The target is a dioxygenase from Neisseriaceae, possibly a single domain of the protein: MNELLEVIKTESVGTVEETLDFFLYECSLDEAPTIEEVKLWRDELDKRGGKFIRLSAICQKWLDEEIQ

The starting design is an antibody Fv, with VH and VL each numbered sequentially: VH: QVQLQHSGGGLEQPGGSLRISCAASGFKESPLLSSWVRQAPGKGLQWVSTIFILLPRIHYADSVRGRFTVSRDTSKNMVYLQMNSLRVEDTALYYCVKRRLSDYFWGQGTLVTVSS VL: DIQMTQSPATLSVSPGETVTLSCRASQSVSKKLAWYRHKAGQAPMILVSGASNRQSGAPARFSGSGYGTEFTLTITSLQSEDFAVYYCLQSKNLIWTFGQGTKVEVK

Computed backbone of the complex, before any changes:
Amino acid sequence: MNELLEVIKTESVGTVEETLDFFLYECSLDEAPTIEEVKLWRDELDKRGGKFIRLSAICQKWLDEEIQ
Amino acid sequence: QVQLQHSGGGLEQPGGSLRISCAASGFKESPLLSSWVRQAPGKGLQWVSTIFILLPRIHYADSVRGRFTVSRDTSKNMVYLQMNSLRVEDTALYYCVKRRLSDYFWGQGTLVTVSS
Amino acid sequence: DIQMTQSPATLSVSPGETVTLSCRASQSVSKKLAWYRHKAGQAPMILVSGASNRQSGAPARFSGSGYGTEFTLTITSLQSEDFAVYYCLQSKNLIWTFGQGTKVEVK
Repeated sequence: MNELLEVIKTESVGTVEETLDFFLYECSLDEAPTIEEVKLWRDELDKRGGKFIRLSAICQKWLDEEIQ
Repeated sequence: QVQLQHSGGGLEQPGGSLRISCAASGFKESPLLSSWVRQAPGKGLQWVSTIFILLPRIHYADSVRGRFTVSRDTSKNMVYLQMNSLRVEDTALYYCVKRRLSDYFWGQGTLVTVSS
Repeated sequence: DIQMTQSPATLSVSPGETVTLSCRASQSVSKKLAWYRHKAGQAPMILVSGASNRQSGAPARFSGSGYGTEFTLTITSLQSEDFAVYYCLQSKNLIWTFGQGTKVEVK
């Protein structure tokens, strides 16, 4: 999972979006990120700002669904 | 337009080796992963391997682990499958599959035949 | 390993009919289930991902549903191109498991 945080921090908006889509919605439960990991991703995307704000919102939507 | 071009198939004997490859063009951003999926004559689809393009993650089906090696050349948009210690049951049409933004792109396949 | 079991193995139907195909997982895959149509001589085509999300290139007559271990694909008003083999797929731990396929053939 450390390599996923680096992708979130450093890659283009398109690459980050693809990574989020796969790991949040395509991975099996055994490979799904933890709530704490996704909170870190959301916070990093907020720091990046701009085009990444929409992607931060994707993380928040997932967090809302998981916390229920 | 995304295009996946296969190469390297053919005929080999049991115990032999063969390398097949998949060249990609038309992707605006790198795909997340590339998979090999095969179909033996008269059988269903069988997953072979997956390699992540930007992550150090590679996965193999148990039936090929230790015999097949998947690799990539990101600068050339190439993915390779090195097949060693070939068996008759490896005979199949081998598809390259790539994922981008929930879309899955399939090549037309390359035929690998393993027989005496 | 997760086993994916499709039923029926073969379905004989006429054009214009509505059919439902089933896929069962040996353990829960949540909603992480895809459906493919595979016509002979062509690459497989994804129809549905995430159990119910129809893909942009898939005709509106395809719909998926299910959660956990039980999933269905419904095809309304079968067209000539729909006589093909259909596979369900899950990707637990980045290991893809296809069902054995359901062949839909003309009656």

All structures and binding outcomes here are computed predictions, not experimental measurements.

## Variant 1

VH F52I/R57P replaces an aromatic and a basic residue in CDR-H2. The starting design has no reliable pose, so neither has assignable contacts. The pair is predicted to be deleterious and is dropped. Placement remains uncertain, leaving no structural explanation.

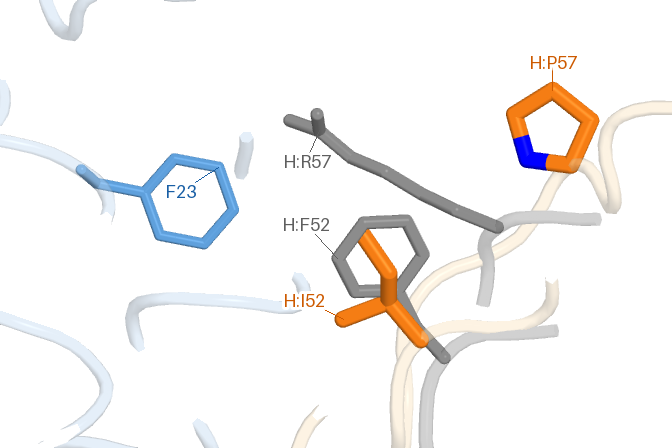
VH F52I/R57P near target F23, with the old binder superposed on the new pose (old side chains gray, new ones orange, target residues blue). Each close-up shows one of several predicted models, with close polar atoms joined by dashes; the text goes by what most predictions agree on, which may be fewer bonds.

## Variant 2

VH L55K/VL N93Y adds a charge to CDR-H2 and a ring to CDR-L3, again at positions without known partners. The modelled interface deteriorates relative to the starting design, which is retained. No dependable pose emerges to show why.

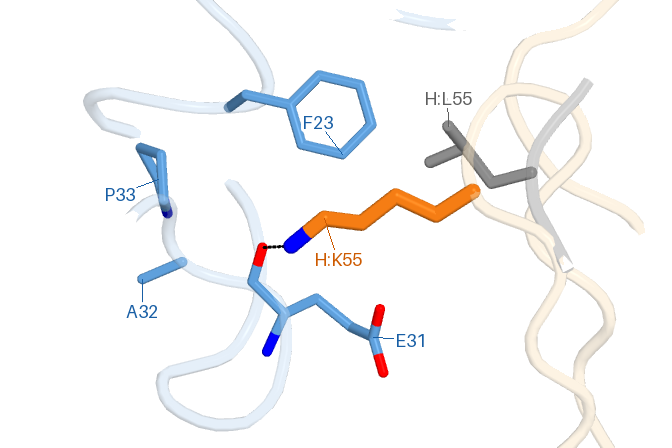
VH L55K near target F23, E31, A32 and P33, with the old binder superposed on the new pose.

## Variant 3

VH P56R/Y104N removes a CDR-H2 proline and a CDR-H3 tyrosine, whose contacts are likewise undefined. The mutations are predicted to destabilize the complex and are not kept. The binding mode stays unresolved.

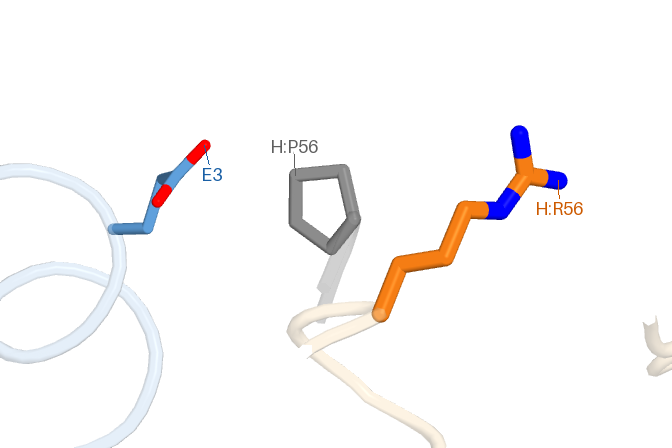
VH P56R near target E3.

## Variant 4

VH R99K/R100E exchanges two CDR-H3 arginines of unknown contacts, preserving one charge and reversing the other. The predicted effect is neutral, and the starting design stays. With neither design reliably placed, this says little about the value of either arginine.

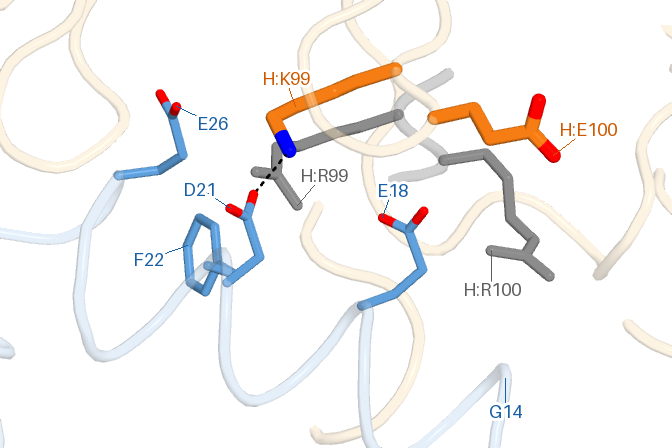
VH R99K/R100E with target G14, E18, D21, F22 and E26.

## Variant 5

VH L101S/VL L94T puts small polar residues in place of leucines in CDR-H3 and CDR-L3, neither with an established partner. The modelled interface improves greatly, and this becomes the best design so far.

A well-defined pose now appears. The backbone of VH S101 hydrogen-bonds to target E18, and VL T94 rests against target E31. Small polar side chains plausibly fit beside these glutamates better than leucines do, although the two contributions cannot be separated.

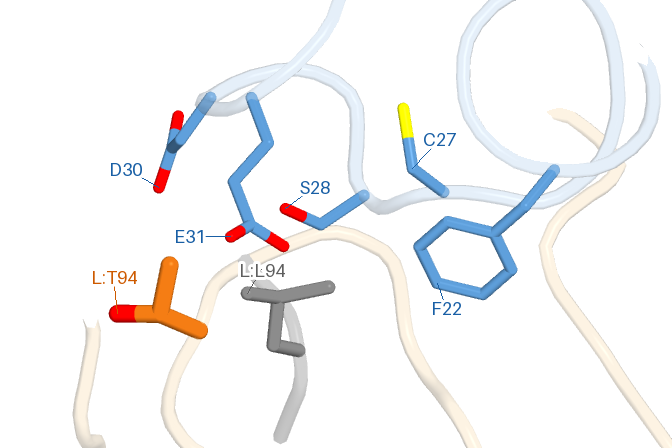
VL L94T with target F22, C27, S28, D30 and E31.

## Variant 6

VH E29F/VL K32H alters both CDR1 loops. VH E29 hydrogen-bonds to target S12 and T15, while VL K32 hydrogen-bonds to the backbone of target Y25 and C27 and lies against L29. The pair is predicted to be strongly deleterious and is discarded.

The pose is no longer reliable. Phenylalanine cannot supply glutamate's hydrogen bonds, and histidine lacks lysine's reach, so either mutation could be responsible.

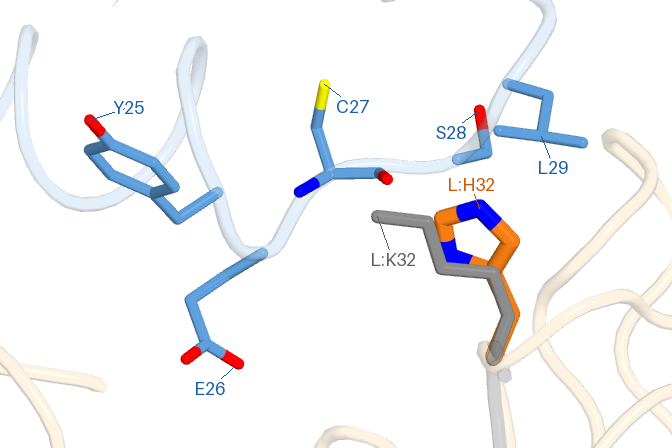
VL K32H with target Y25, E26, C27, S28 and L29, the variant superposed on the earlier pose.

## Variant 7

VH L33N/F52L changes CDR-H1 L33, which contacts target F22, and CDR-H2 F52, which contacts target F22 and F23. The modelled interface deteriorates sharply, so variant 5 stands.

No trustworthy placement remains. A polar amide and a smaller aliphatic group probably cover the target's adjacent phenylalanines less well than the original pair.

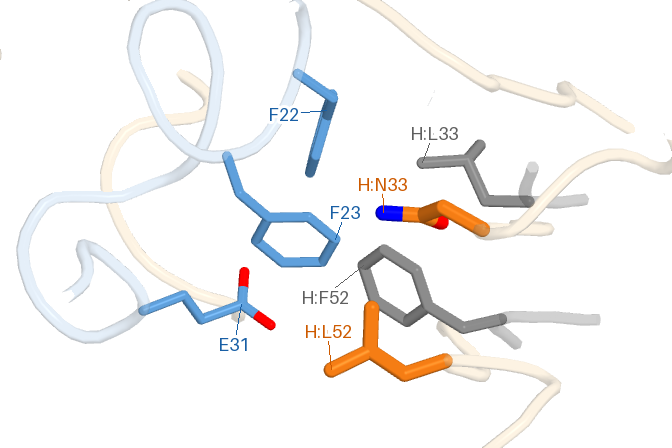
VH L33N/F52L with target F22, F23 and E31, the variant superposed on the earlier pose.

## Variant 8

VH L55P/VL S49T replaces a CDR-H2 leucine packed against target E3, L4 and F23, and a framework serine that only grazes target E26. The variant is predicted to destabilize the complex and is set aside.

VH P55 keeps target E3 and F23 but loses L4, and VL T49 makes no lasting contact. The pose shifts: VH L32 trades target F22 for T15, and VH F52 gains target E18 and T19, while VH E29 loses its bond to target T15 and VH P56 leaves target E3. Proline's shorter reach and constrained backbone may underlie the rearrangement.

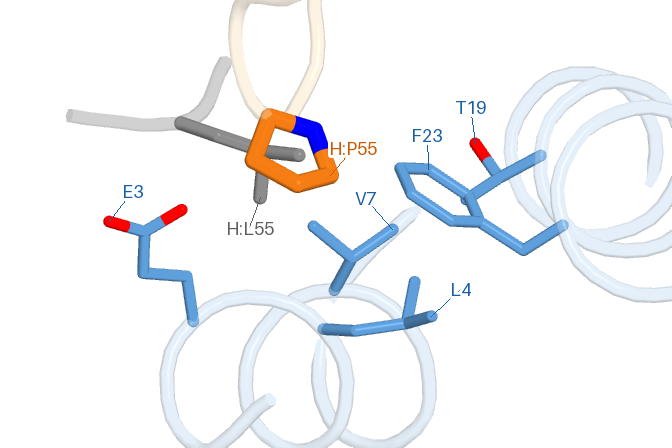
VH L55P with target E3, L4, V7, T19 and F23.

## Variant 9

VH L54F/S102T enlarges CDR-H2 L54, which lies against target E11, and CDR-H3 S102, whose backbone hydrogen-bonds to target E18. Together they are predicted to be deleterious, and neither is kept.

VH F54 contacts target T15 instead, and VH T102 merely brushes target E18 and D21. The VH E29 bond to target T15 and the VH H59 contact with target E31 also disappear. The added bulk seems to disturb polar contacts without replacing them.

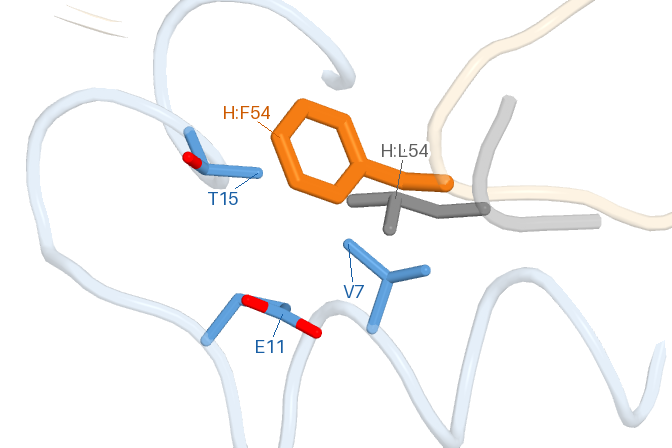
VH L54F with target V7, E11 and T15.

## Variant 10

VH R99Y/VL T94Y introduces two tyrosines. VH R99 forms a salt bridge with target E18 and leans on F22, while VL T94 contacts target E31. The mutations are predicted to destabilize the complex severely and are rejected.

The pose becomes uncertain. Tyrosine cannot maintain the salt bridge at VH 99 and may be too large at VL 94.

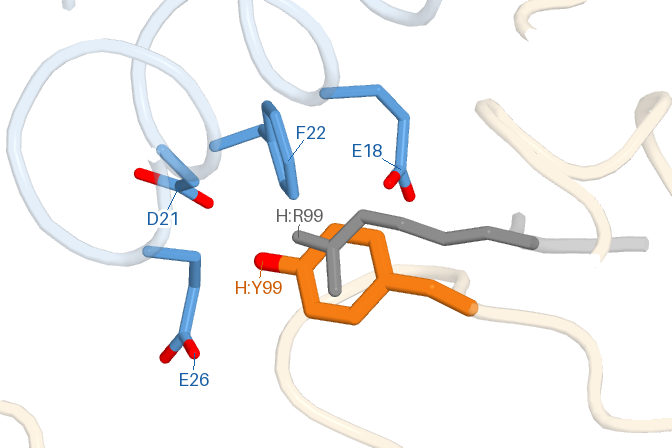
VH R99Y with target E18, D21, F22 and E26.

## Variant 11

VH R99K/S102K places lysines at two CDR-H3 positions that engage target E18, R99 by a salt bridge and S102 through its backbone. The modelled interface deteriorates, leaving variant 5 in place.

VH K99 retains target E18 and F22 and adds a salt bridge to E26, but VH K102 finds no steady partner. Losing the backbone hydrogen bond may contribute. Extra positive charge alone does not appear sufficient on this acidic surface.

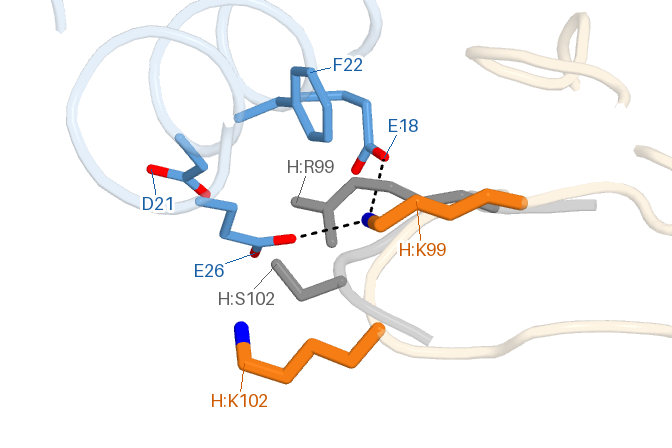
VH R99K/S102K with target E18, D21, F22 and E26.

## Variant 12

VH R99K/S101K repeats the mutation of the arginine paired with target E18 and also replaces S101, whose backbone bonds to the same glutamate. The predicted effect is strongly deleterious, and the pair is dropped.

The binder cannot be placed reliably. Because VH R99K is compatible with a defined pose in variant 11, S101K is the likelier cause. Both leucine and lysine at VH 101 accompany uncertain poses, suggesting a need for a small residue.

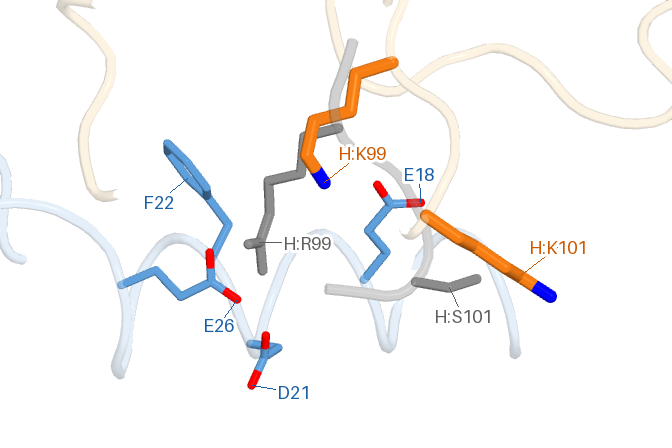
VH R99K/S101K with target E18, D21, F22 and E26.

## Variant 13

VL S91W/K92R modifies CDR-L3. S91 lightly touches target E26, S28 and L29, while K92 packs against target L29 and shares a backbone-to-backbone hydrogen bond with it. The pair is predicted to stabilize the complex and becomes the best design so far.

VL W91 hydrogen-bonds to the backbone of target E26 and packs against S28, and VL R92 preserves the lysine's contacts. VH S102 switches its hydrogen bond from target E18 to E26. VH E29 gains contact with target G14, whereas VH R100 loses its bond to that residue and VH H59 leaves target E31. Tryptophan may fill space that serine leaves open, though it is not tested alone.

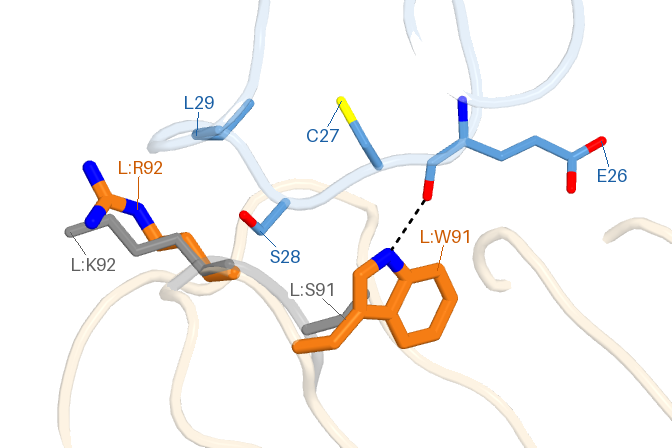
VL S91W/K92R with target E26, C27, S28 and L29.

## Variant 14

VH S102R/VL W96Y replaces the serine now bonded to target E26 and a CDR-L3 tryptophan without persistent target contacts. The combination is predicted to be beneficial and is carried forward.

VH R102 forms salt bridges with target D21 and E26 and packs against E26, while VL Y96 only skims target E31. Further salt bridges join VH R99 to target D21 and VL R92 to target D30, and VH R100 regains its bond to target G14. Arginine's broad guanidinium group may span carboxylates that lysine misses in variant 11, although the accompanying mutations differ.

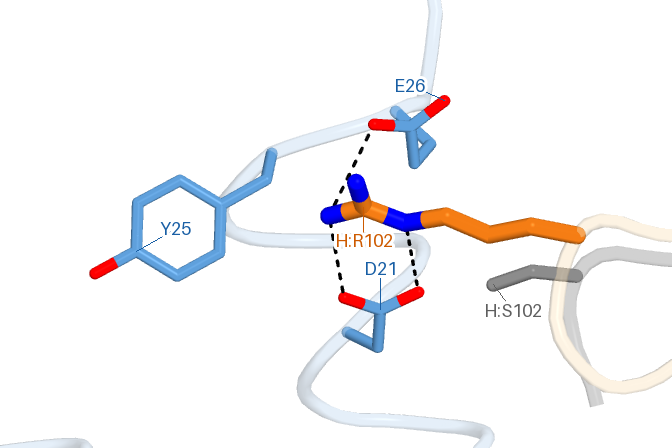
VH S102R with target D21, Y25 and E26.

## Variant 15

VH E29F/VL T94Y puts aromatic rings in place of a glutamate now in marginal contact with target G14 and the threonine against target E31. The modelled interface deteriorates greatly, and variant 14 is retained.

No dependable pose survives. Each mutation also accompanies loss of the pose earlier, in variants 6 and 10 respectively. Both rings may fit poorly, but neither is isolated.

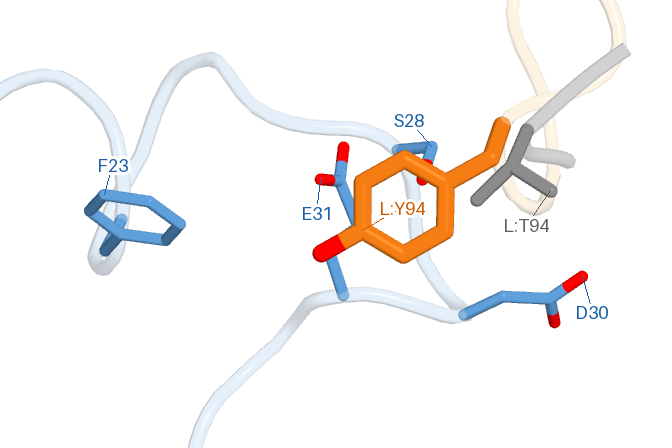
VL T94Y with target F23, S28, D30 and E31, the variant superposed on the earlier pose.

## Variant 16

VL S30G/K32Y changes CDR-L1, where S30 grazes target L29 and K32 contacts it while bonding to the backbone of target Y25 and C27. The mutations are predicted to destabilize the complex and are not adopted.

VL G30 has no steady contact, and VL Y32 keeps only the packing against target L29. The salt bridges from VH R102 to target E26 and from VL R92 to target D30 are also lost. Together with variant 6, this suggests that lysine's flexible amine suits these backbone carbonyls better than a ring does.

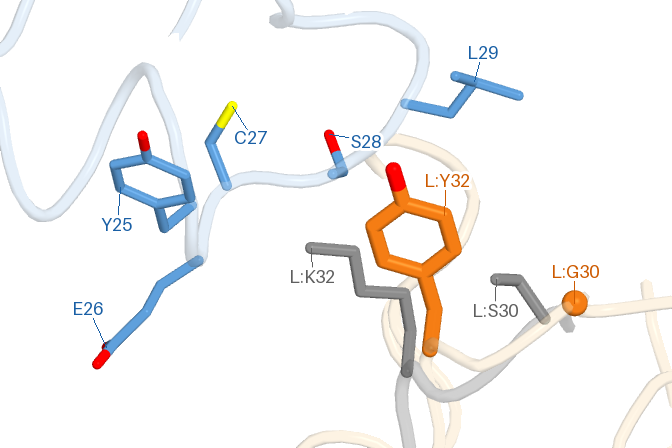
VL S30G/K32Y with target Y25, E26, C27, S28 and L29.

## Final design and target preferences

The best design overall is variant 14, which carries VH L101S/S102R and VL S91W/K92R/L94T/W96Y: VH: QVQLQHSGGGLEQPGGSLRISCAASGFKESPLLSSWVRQAPGKGLQWVSTIFILLPRIHYADSVRGRFTVSRDTSKNMVYLQMNSLRVEDTALYYCVKRRSRDYFWGQGTLVTVSS VL: DIQMTQSPATLSVSPGETVTLSCRASQSVSKKLAWYRHKAGQAPMILVSGASNRQSGAPARFSGSGYGTEFTLTITSLQSEDFAVYYCLQWRNTIYTFGQGTKVEVK

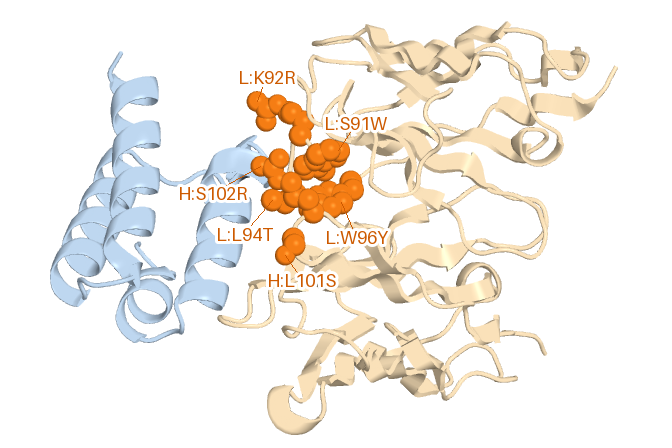
The final complex, with the target pale blue, the binder pale orange and side chains that differ from the start as orange spheres.

This design has a confidently modelled interface and is predicted to bind far better than the start. The predictions favor arginines at VH 99, 100 and 102 against the target's acidic helical residues E18, D21 and E26, with VH R57 pairing with target E3 and E31 and VL R92 with target D30. They also favor hydrophobic side chains at VH 33, 52, 54 and 55 over target L4, V7, F22 and F23.

The target backbone from Y25 to L29 is best served in these models by hydrogen bonds from VL K32, W91 and R92. Small polar residues are preferred at VH 101 and VL 94, beside target E18 and E31. Since every mutation is tested in a pair, the cautions are tentative: avoid bulk at those two positions, rings at VH 29, VH 99 or VL 32, reduced hydrophobic cover at VH 33, 52 and 55, and added positive charge that reaches no partner.